Researcher: The target is the calcium/calmodulin-dependent protein kinase II association-domain protein from Guillardia theta.

Target sequence: MSFGRAEEGVVKALQDILESAGNKDWEKYEKLCDKDITCFEPESVGNVAKGLAFHKYYFDLPSGPSSGIKNNVTLADLNVRILGEGNSAVACYNRLIQKLEDGSPVTVKSHESRVFEMKQGKWVCVHFHRS

Starting minibinder: SDDEDLEELLEEFEEFVRRIAKREKLSPFEQRQDDMLILYFFQTVLERAIERGGDADEVFEYFVRHLRQFFPDQPEALQNLVSVMRSFRDDHKQ

Predicted complex (target, then binder):
Amino acid sequence: MSFGRAEEGVVKALQDILESAGNKDWEKYEKLCDKDITCFEPESVGNVAKGLAFHKYYFDLPSGPSSGIKNNVTLADLNVRILGEGNSAVACYNRLIQKLEDGSPVTVKSHESRVFEMKQGKWVCVHFHRS
Amino acid sequence: SDDEDLEELLEEFEEFVRRIAKREKLSPFEQRQDDMLILYFFQTVLERAIERGGDADEVFEYFVRHLRQFFPDQPEALQNLVSVMRSFRDDHKQ
Repeated sequence: MSFGRAEEGVVKALQDILESAGNKDWEKYEKLCDKDITCFEPESVGNVAKGLAFHKYYFDLPSGPSSGIKNNVTLADLNVRILGEGNSAVACYNRLIQKLEDGSPVTVKSHESRVFEMKQGKWVCVHFHRS
Repeated sequence: SDDEDLEELLEEFEEFVRRIAKREKLSPFEQRQDDMLILYFFQTVLERAIERGGDADEVFEYFVRHLRQFFPDQPEALQNLVSVMRSFRDDHKQ
């Protein structure tokens, strides 16, 4: 057994976050993130984006002409660390997105780290950094 | 001092919006960068105004009016920004 119960909970929350974002399911995504979440995105130009409302911007973007074609998302080098007295966690990974650009397969890679907090029996994302 | 800081922030926003008037010539990534900076300005001004007993609706209407002036032929881009700004405003009214 390579994962403990706490780490499995964090991985489940992470997978749910990425799935809800990929499906543009705001209602589900919103429940997995802290309302006061902070993050860095490449688009934020070095500023901390404070508040979940910033994330809504991405959900409102048009899906584009390829919206009927699902991208494959793979998490590589996933590491999960339970911190403190079990109430906090850090997850770090490479996110690989396999998609078609002009009919040709392309893999896009991002580096991500997320901080989770256990709140009322649920792992909730309170911060992430994507570059 | 705080009033001066807010006025300076609003001047920075107005200058920024004037500079992005040719939005359609930017790459999609550059457009998203500008959008995120606009949202950052809005959040910062809103928070400062609320701290001083200001009206969240007035800040929202001010930003929408100035953005509309510079996004005349791109209603979808403006609508996306307005939706997010509305969410920020609503959060501070509860």

Modeller: All structures and binding outcomes here are predictions, with no measurements behind them.

Researcher: The first step changes binder methionine 36 to phenylalanine, arginine 68 to glutamate and serine 87 to methionine. Met36 lies against target Glu43, Phe54, Tyr57 and Tyr58, Ser87 grazes target Ala53 and Lys56, and Arg68 has no lasting contact. Would this variant be preferred over the start?

Modeller: Yes, it is predicted to bind better and becomes the baseline. On binder helix 2, Phe36 meets target Glu43, Ser44, Asn47, Ala49 and Phe54. On helix 4, Met87 rests against target Ala53 and Lys56, though binder Ser83 loses its hydrogen bonds to target Lys56 and Asp60. The larger side chains may fill the interface better, but no substitution can be credited individually.

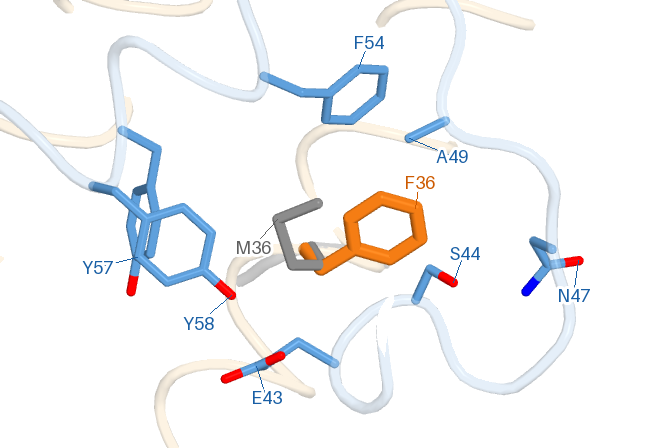
Methionine 36 (gray) to phenylalanine (orange), with target Glu43, Phe54, Tyr57 and their neighbours in blue. In every panel, a dashed line is a polar contact in that particular model; the text counts only contacts that most of the models share.

Researcher: Next come phenylalanine 29 to leucine, leucine 39 to methionine and tyrosine 40 to isoleucine, all on helix 2. Phe29 touches target Pro42 and Glu43, Leu39 target Phe54 and Tyr57, and Tyr40 target Asn47. What does this do to affinity?

Modeller: It raises predicted affinity, and all three join the baseline. Leu29 keeps target Glu43, Met39 keeps both rings, and Ile40 reaches target Phe54 as well as Asn47. Binder Phe36 trades target Asn47 and Ala49 for Tyr57 and Tyr58, while binder Gln33 gains a hydrogen bond to the target's Pro42 backbone. Together they probably fit the aromatic patch more closely.

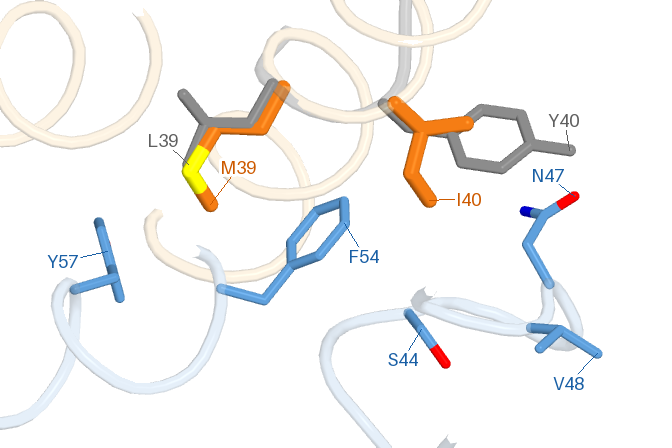
Tyrosine 40 to isoleucine and leucine 39 to methionine, with target Asn47, Phe54 and Tyr57.

Researcher: Binder Leu37 touches target Val45, Ile40 meets target Asn47 and Phe54, and Glu47 grazes target Lys50. Can changing leucine 37 to valine, isoleucine 40 to tyrosine and glutamate 47 to arginine be regarded as beneficial?

Modeller: No, it is predicted to be detrimental, so the baseline stands. Val37 hardly reaches target Val45, Tyr40 loses target Phe54, and Arg47 finds no steady partner. Binder Phe36 also shifts back off target Tyr57 and Tyr58. Poorer hydrophobic packing is a plausible cause.

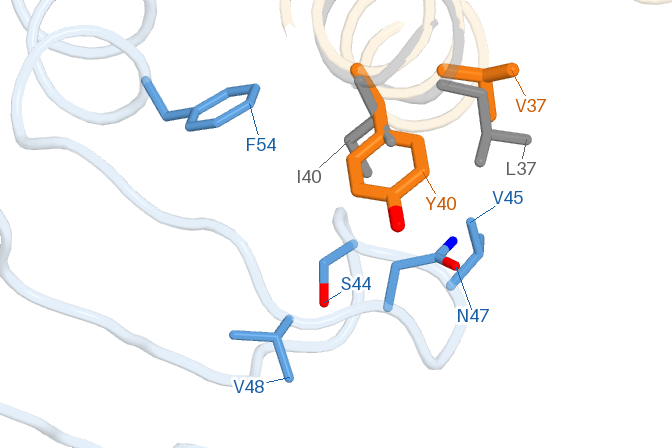
Isoleucine 40 to tyrosine and leucine 37 to valine, with target Val45, Asn47 and Phe54.

Researcher: On helix 4, binder Phe88 sits against target Ala53 and Phe54. Assume phenylalanine 88 to tyrosine is introduced. Is binding predicted to drop?

Modeller: Yes, it is predicted to drop, and Phe88 stays. Tyr88 keeps target Ala53 but loses Phe54, although binder Gln43 gains contact with target Lys50. The added hydroxyl may be awkward to accommodate on this nonpolar surface.

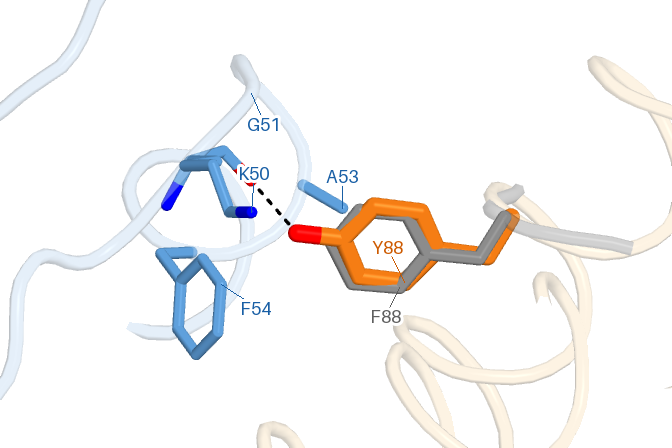
Phenylalanine 88 to tyrosine, with target Lys50, Ala53 and Phe54.

Researcher: Binder Leu37 touches target Val45, Met39 lies on target Phe54 and Tyr57, and Asp91 forms a salt bridge with target Lys35. Explain what leucine 37 to valine, methionine 39 to glutamine and aspartate 91 to tyrosine do to binding.

Modeller: They severely impair predicted binding and are discarded. The binder cannot be placed reliably on the target, so its new contacts are unknown. A polar amide on the aromatic patch, a shorter side chain at 37 and the removal of a charge could each contribute.

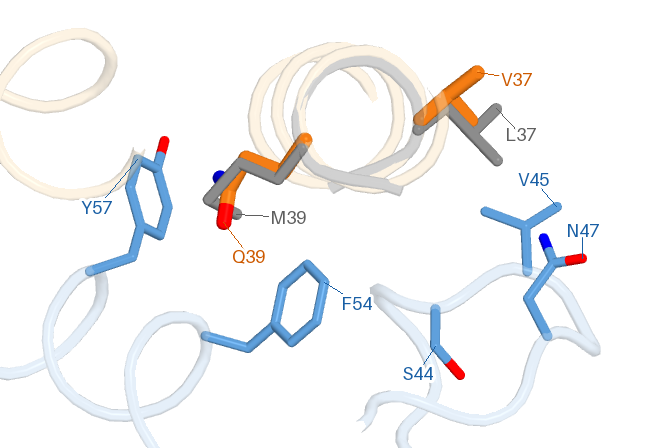
Methionine 39 to glutamine and leucine 37 to valine, with target Val45, Phe54 and Tyr57.

Researcher: Binder Gln31, on helix 2, only brushes target Tyr57. Does glutamine 31 to glutamate reduce affinity?

Modeller: No, predicted affinity stays about the same, and the baseline keeps Gln31. Glu31 brushes the same ring, probably too peripherally for its charge to matter.

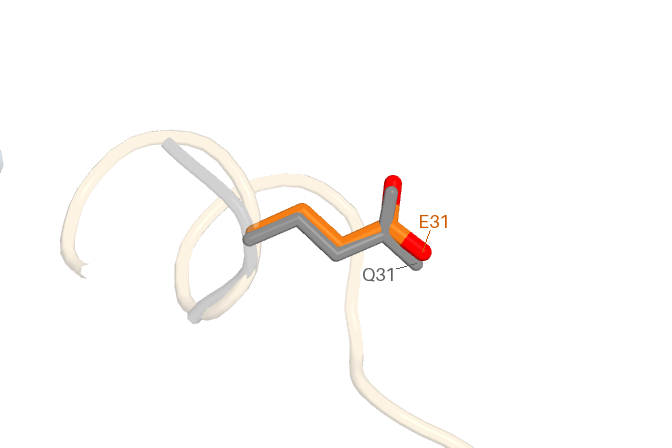
Glutamine 31 to glutamate, with no target residue near enough to draw.

Researcher: Binder Ile40 contacts target Asn47 and Phe54. Would isoleucine 40 to leucine be preferred over the baseline?

Modeller: No, neither is predicted to bind better, so Ile40 remains. Leu40 keeps both contacts, and binder Val84 picks up target Lys56. Either branched hydrophobic side chain seems to suit this spot.

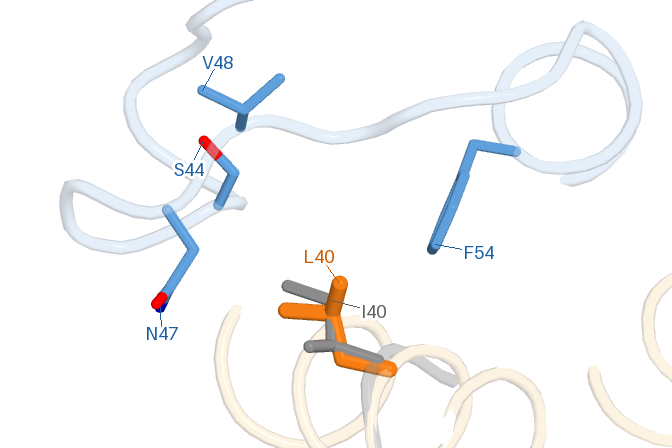
Isoleucine 40 to leucine, with target Asn47 and Phe54.

Researcher: Binder Leu29 touches target Glu43, Leu37 meets target Val45, and Glu47 grazes target Lys50. What do leucine 29 to isoleucine, leucine 37 to asparagine and glutamate 47 to glutamine do to affinity?

Modeller: They reduce computed affinity and are not kept. Ile29 still meets target Glu43, but Asn37 leaves target Val45 and only skims Asn47, while Gln47 has no stable contact. Losing the hydrophobic contact at 37 is a likely contributor, though it is not isolated here.

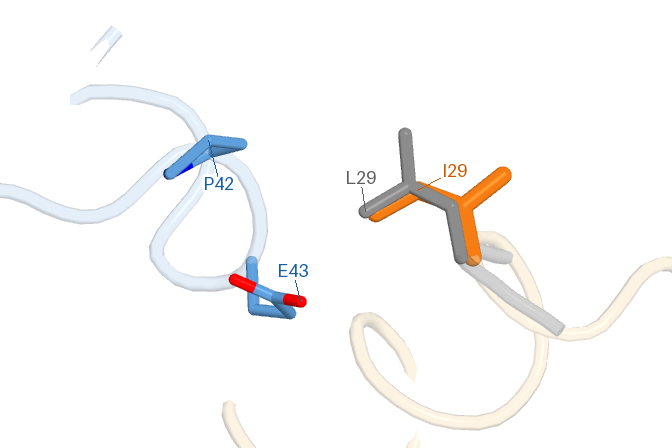
Leucine 29 to isoleucine, with target Pro42 and Glu43.

Researcher: Binder Gln33 hydrogen bonds to the target's Pro42 backbone and touches its Glu43 and Val45. Leu37 also meets target Val45, and Phe88 target Ala53 and Phe54. Are glutamine 33 to serine, leucine 37 to asparagine and phenylalanine 88 to tyrosine beneficial together?

Modeller: No, they are predicted to be strongly detrimental, and the baseline holds. Ser33 loses the hydrogen bond and scarcely reaches target Glu43, Asn37 has no lasting contact, and Tyr88 keeps both partners this time. Uncovering target Val45 and losing the backbone bond may outweigh the gains elsewhere, including a salt bridge from binder Glu47 to target Lys50.

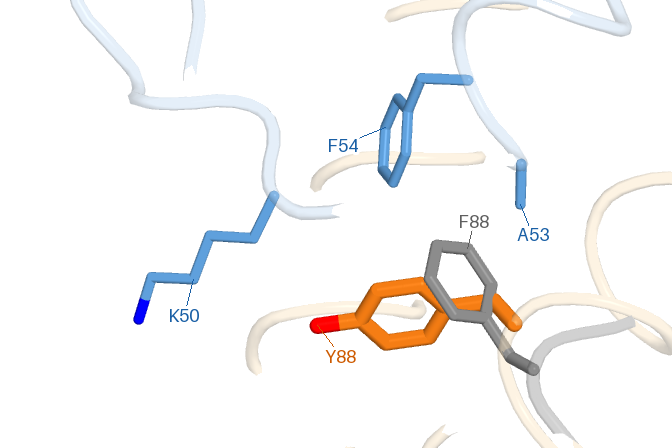
Phenylalanine 88 to tyrosine, with target Lys50, Ala53 and Phe54.

Researcher: Binder Arg32, on helix 2, lies against target Glu43 and Tyr57 and forms a salt bridge with that glutamate. With arginine 32 to isoleucine, is binding predicted to drop?

Modeller: Yes, a drop is predicted, so Arg32 stays. Ile32 touches both residues but cannot form the salt bridge, and binder Gln33 loses its backbone hydrogen bond. This suggests that packing alone does not replace the charge pair.

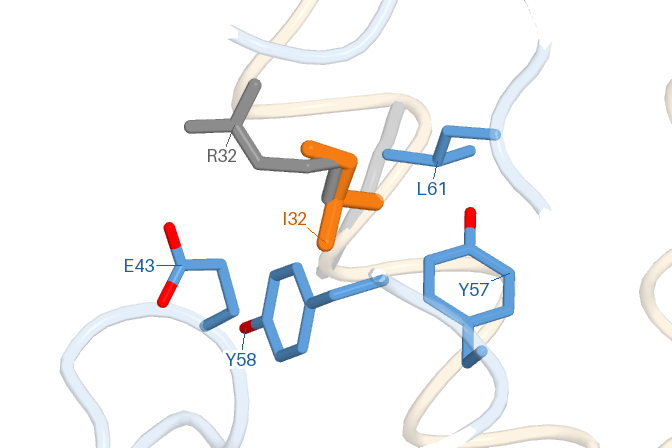
Arginine 32 to isoleucine, with target Glu43, Tyr57 and Tyr58.

Researcher: Binder Phe36 contacts target Glu43, Ser44, Phe54, Tyr57 and Tyr58. Explain what phenylalanine 36 to leucine does to binding.

Modeller: It impairs modelled binding and is set aside. Leu36 loses target Phe54 while keeping the others. The larger ring appears better able to span all three aromatic residues.

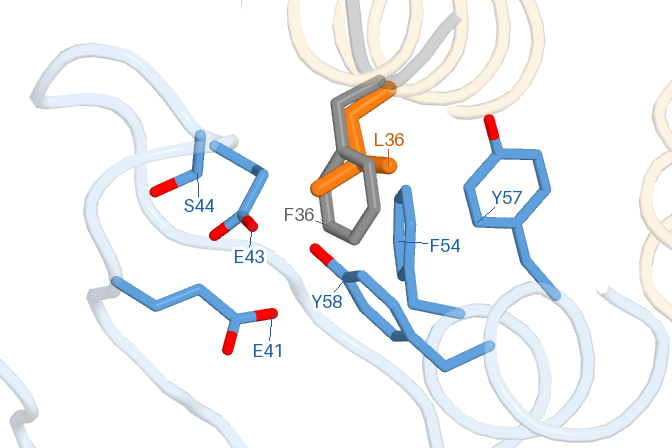
Phenylalanine 36 to leucine, with target Glu43, Phe54, Tyr57 and Tyr58.

Researcher: Binder Asn80, on helix 4, rests against target Tyr57 and Asp60. Does asparagine 80 to aspartate reduce affinity?

Modeller: Yes, predicted affinity falls, and Asn80 is retained. Asp80 only grazes target Tyr57, Asp60 and Leu61, and binder Leu37 loses target Val45. The new negative charge is probably repelled by target Asp60.

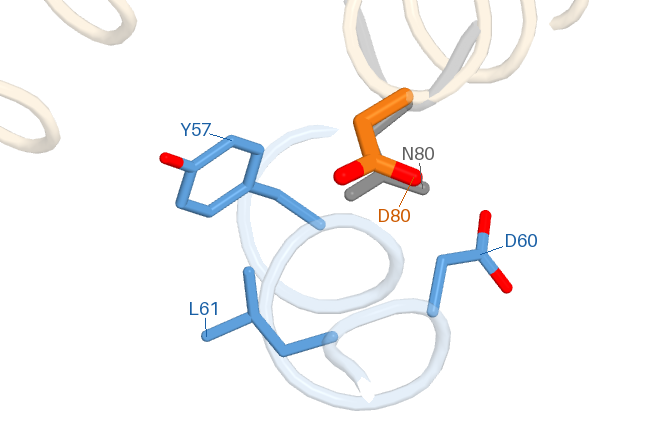
Asparagine 80 to aspartate, with target Tyr57, Asp60 and Leu61.

Researcher: Binder Phe88 touches target Ala53 and Phe54. Would phenylalanine 88 to leucine be preferred over the baseline?

Modeller: Yes, it is predicted to bind better and becomes the new baseline. Leu88 keeps both contacts, while target Lys50 gains packing from binder Gln43 and a salt bridge from binder Glu47. A hydrogen bond between binder Ser83 and target Asp60, which comes and goes between predictions, is lost. Since tyrosine does worse here, a compact nonpolar side chain may let the helices settle more favorably.

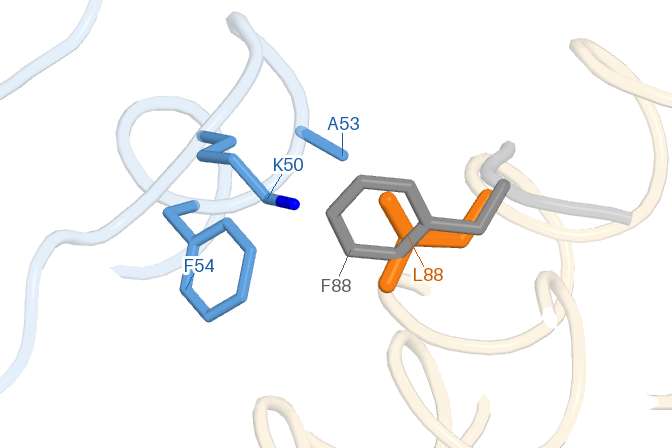
Phenylalanine 88 to leucine, with target Lys50, Ala53 and Phe54.

Researcher: Binder Leu29 touches target Glu43, Phe36 spans target Glu43, Ser44 and the three rings, and Ile40 meets target Asn47 and Phe54. What do leucine 29 to phenylalanine, phenylalanine 36 to leucine and isoleucine 40 to glutamate do to affinity?

Modeller: They sharply reduce predicted affinity, and none is kept. Phe29 regains target Pro42, but Leu36 loses target Tyr57 and Tyr58. Glu40 hydrogen bonds to target Asn47 while giving up Phe54. Binder Gln33 also loses its backbone bond, and Gln43 its packing against target Lys50. The new contacts apparently cannot make up for thinner coverage of the aromatic patch.

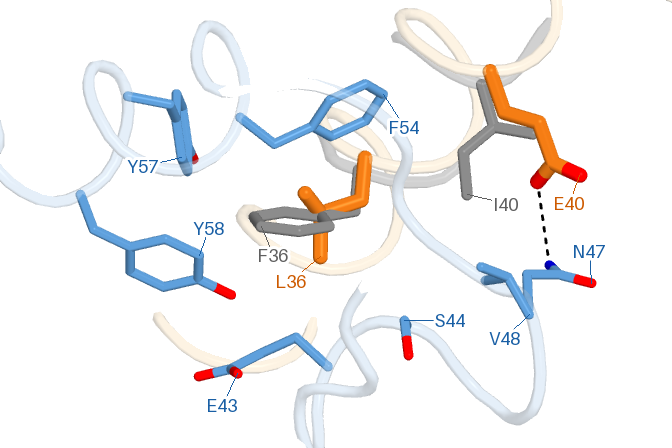
Phenylalanine 36 to leucine and isoleucine 40 to glutamate, with target Asn47, Phe54, Tyr57 and Tyr58.

Researcher: Binder Glu24 sits in a loop with no persistent target contact. Can glutamate 24 to proline be regarded as beneficial?

Modeller: No, it is predicted to be inconsequential, and the baseline is unchanged. Pro24 makes no steady contact either, and the loop seems to tolerate its rigidity.

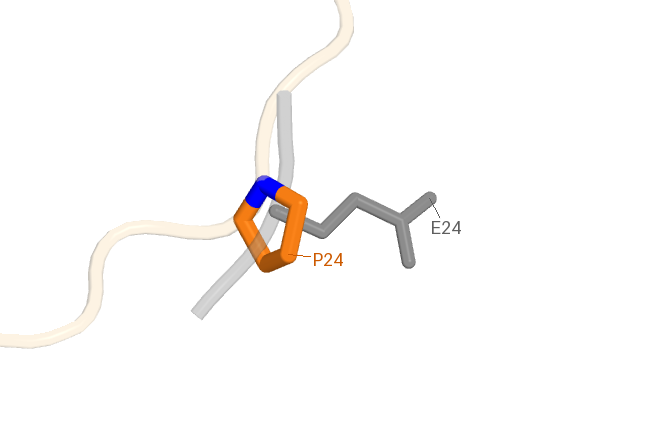
Glutamate 24 to proline, with no target residue near enough to draw.

Researcher: Binder Asp35, on helix 2, lies against target Tyr57 and hydrogen bonds to it. Assume aspartate 35 to tyrosine is introduced. Is binding predicted to drop?

Modeller: Yes, it is predicted to drop steeply, so Asp35 stays. Tyr35 still touches target Tyr57, but the hydrogen bond is gone. A short carboxylate is probably well placed to accept a bond from the target's hydroxyl, where a bulky ring is not.

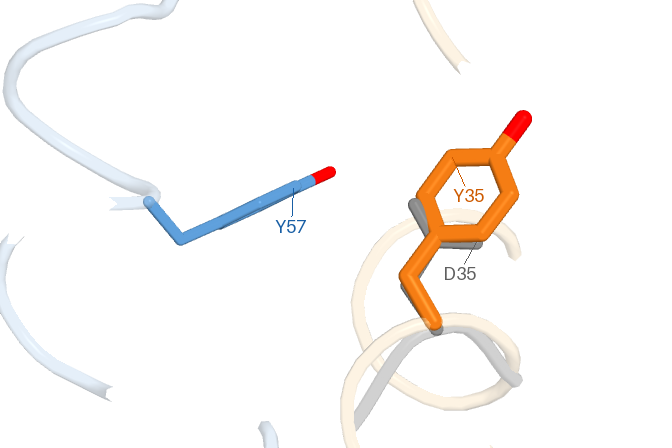
Aspartate 35 to tyrosine, with target Tyr57.

Researcher: Which design is best overall?

Modeller: The current baseline, which has a confidently modelled interface and is predicted to bind far better than the start. It carries Leu29, Phe36, Met39, Ile40, Glu68, Met87 and Leu88.

Its sequence: SDDEDLEELLEEFEEFVRRIAKREKLSPLEQRQDDFLIMIFFQTVLERAIERGGDADEVFEYFVRHLEQFFPDQPEALQNLVSVMRMLRDDHKQ

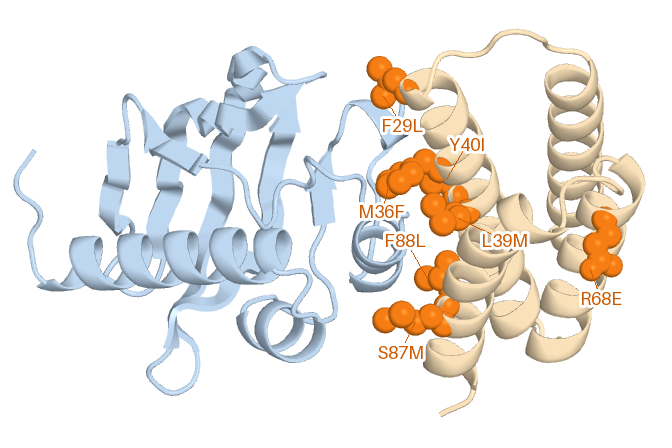
The whole final complex, with the target pale blue, the binder pale orange and side chains that differ from the start as orange spheres.

Researcher: What does this target want from a binder?

Modeller: The predictions favor hydrophobic coverage of target Phe54, Tyr57 and Tyr58. Binder helix 2 supplies it with phenylalanine at 36, methionine at 39 and isoleucine or leucine at 40, flanked by leucines at 29 and 37. On helix 4, Val84, Met87 and Leu88 cover target Ala53, with leucine preferred over either ring tried at 88. The evidence for positions 29, 37, 39 and 87 comes only from combined substitutions.

Around that core, they favor matched polar partners: binder Asp35 for target Tyr57, Arg32 for target Glu43, Gln33 for the target's Pro42 backbone, and Gln43 and Glu47 for target Lys50. They disfavor tyrosine at 35 or 88, removing the charge at 32, shrinking 36 to leucine and placing an acid at 80 beside target Asp60. Combinations that shorten 33 or 37, or put polar groups at 39 or 40, are also predicted to bind worse.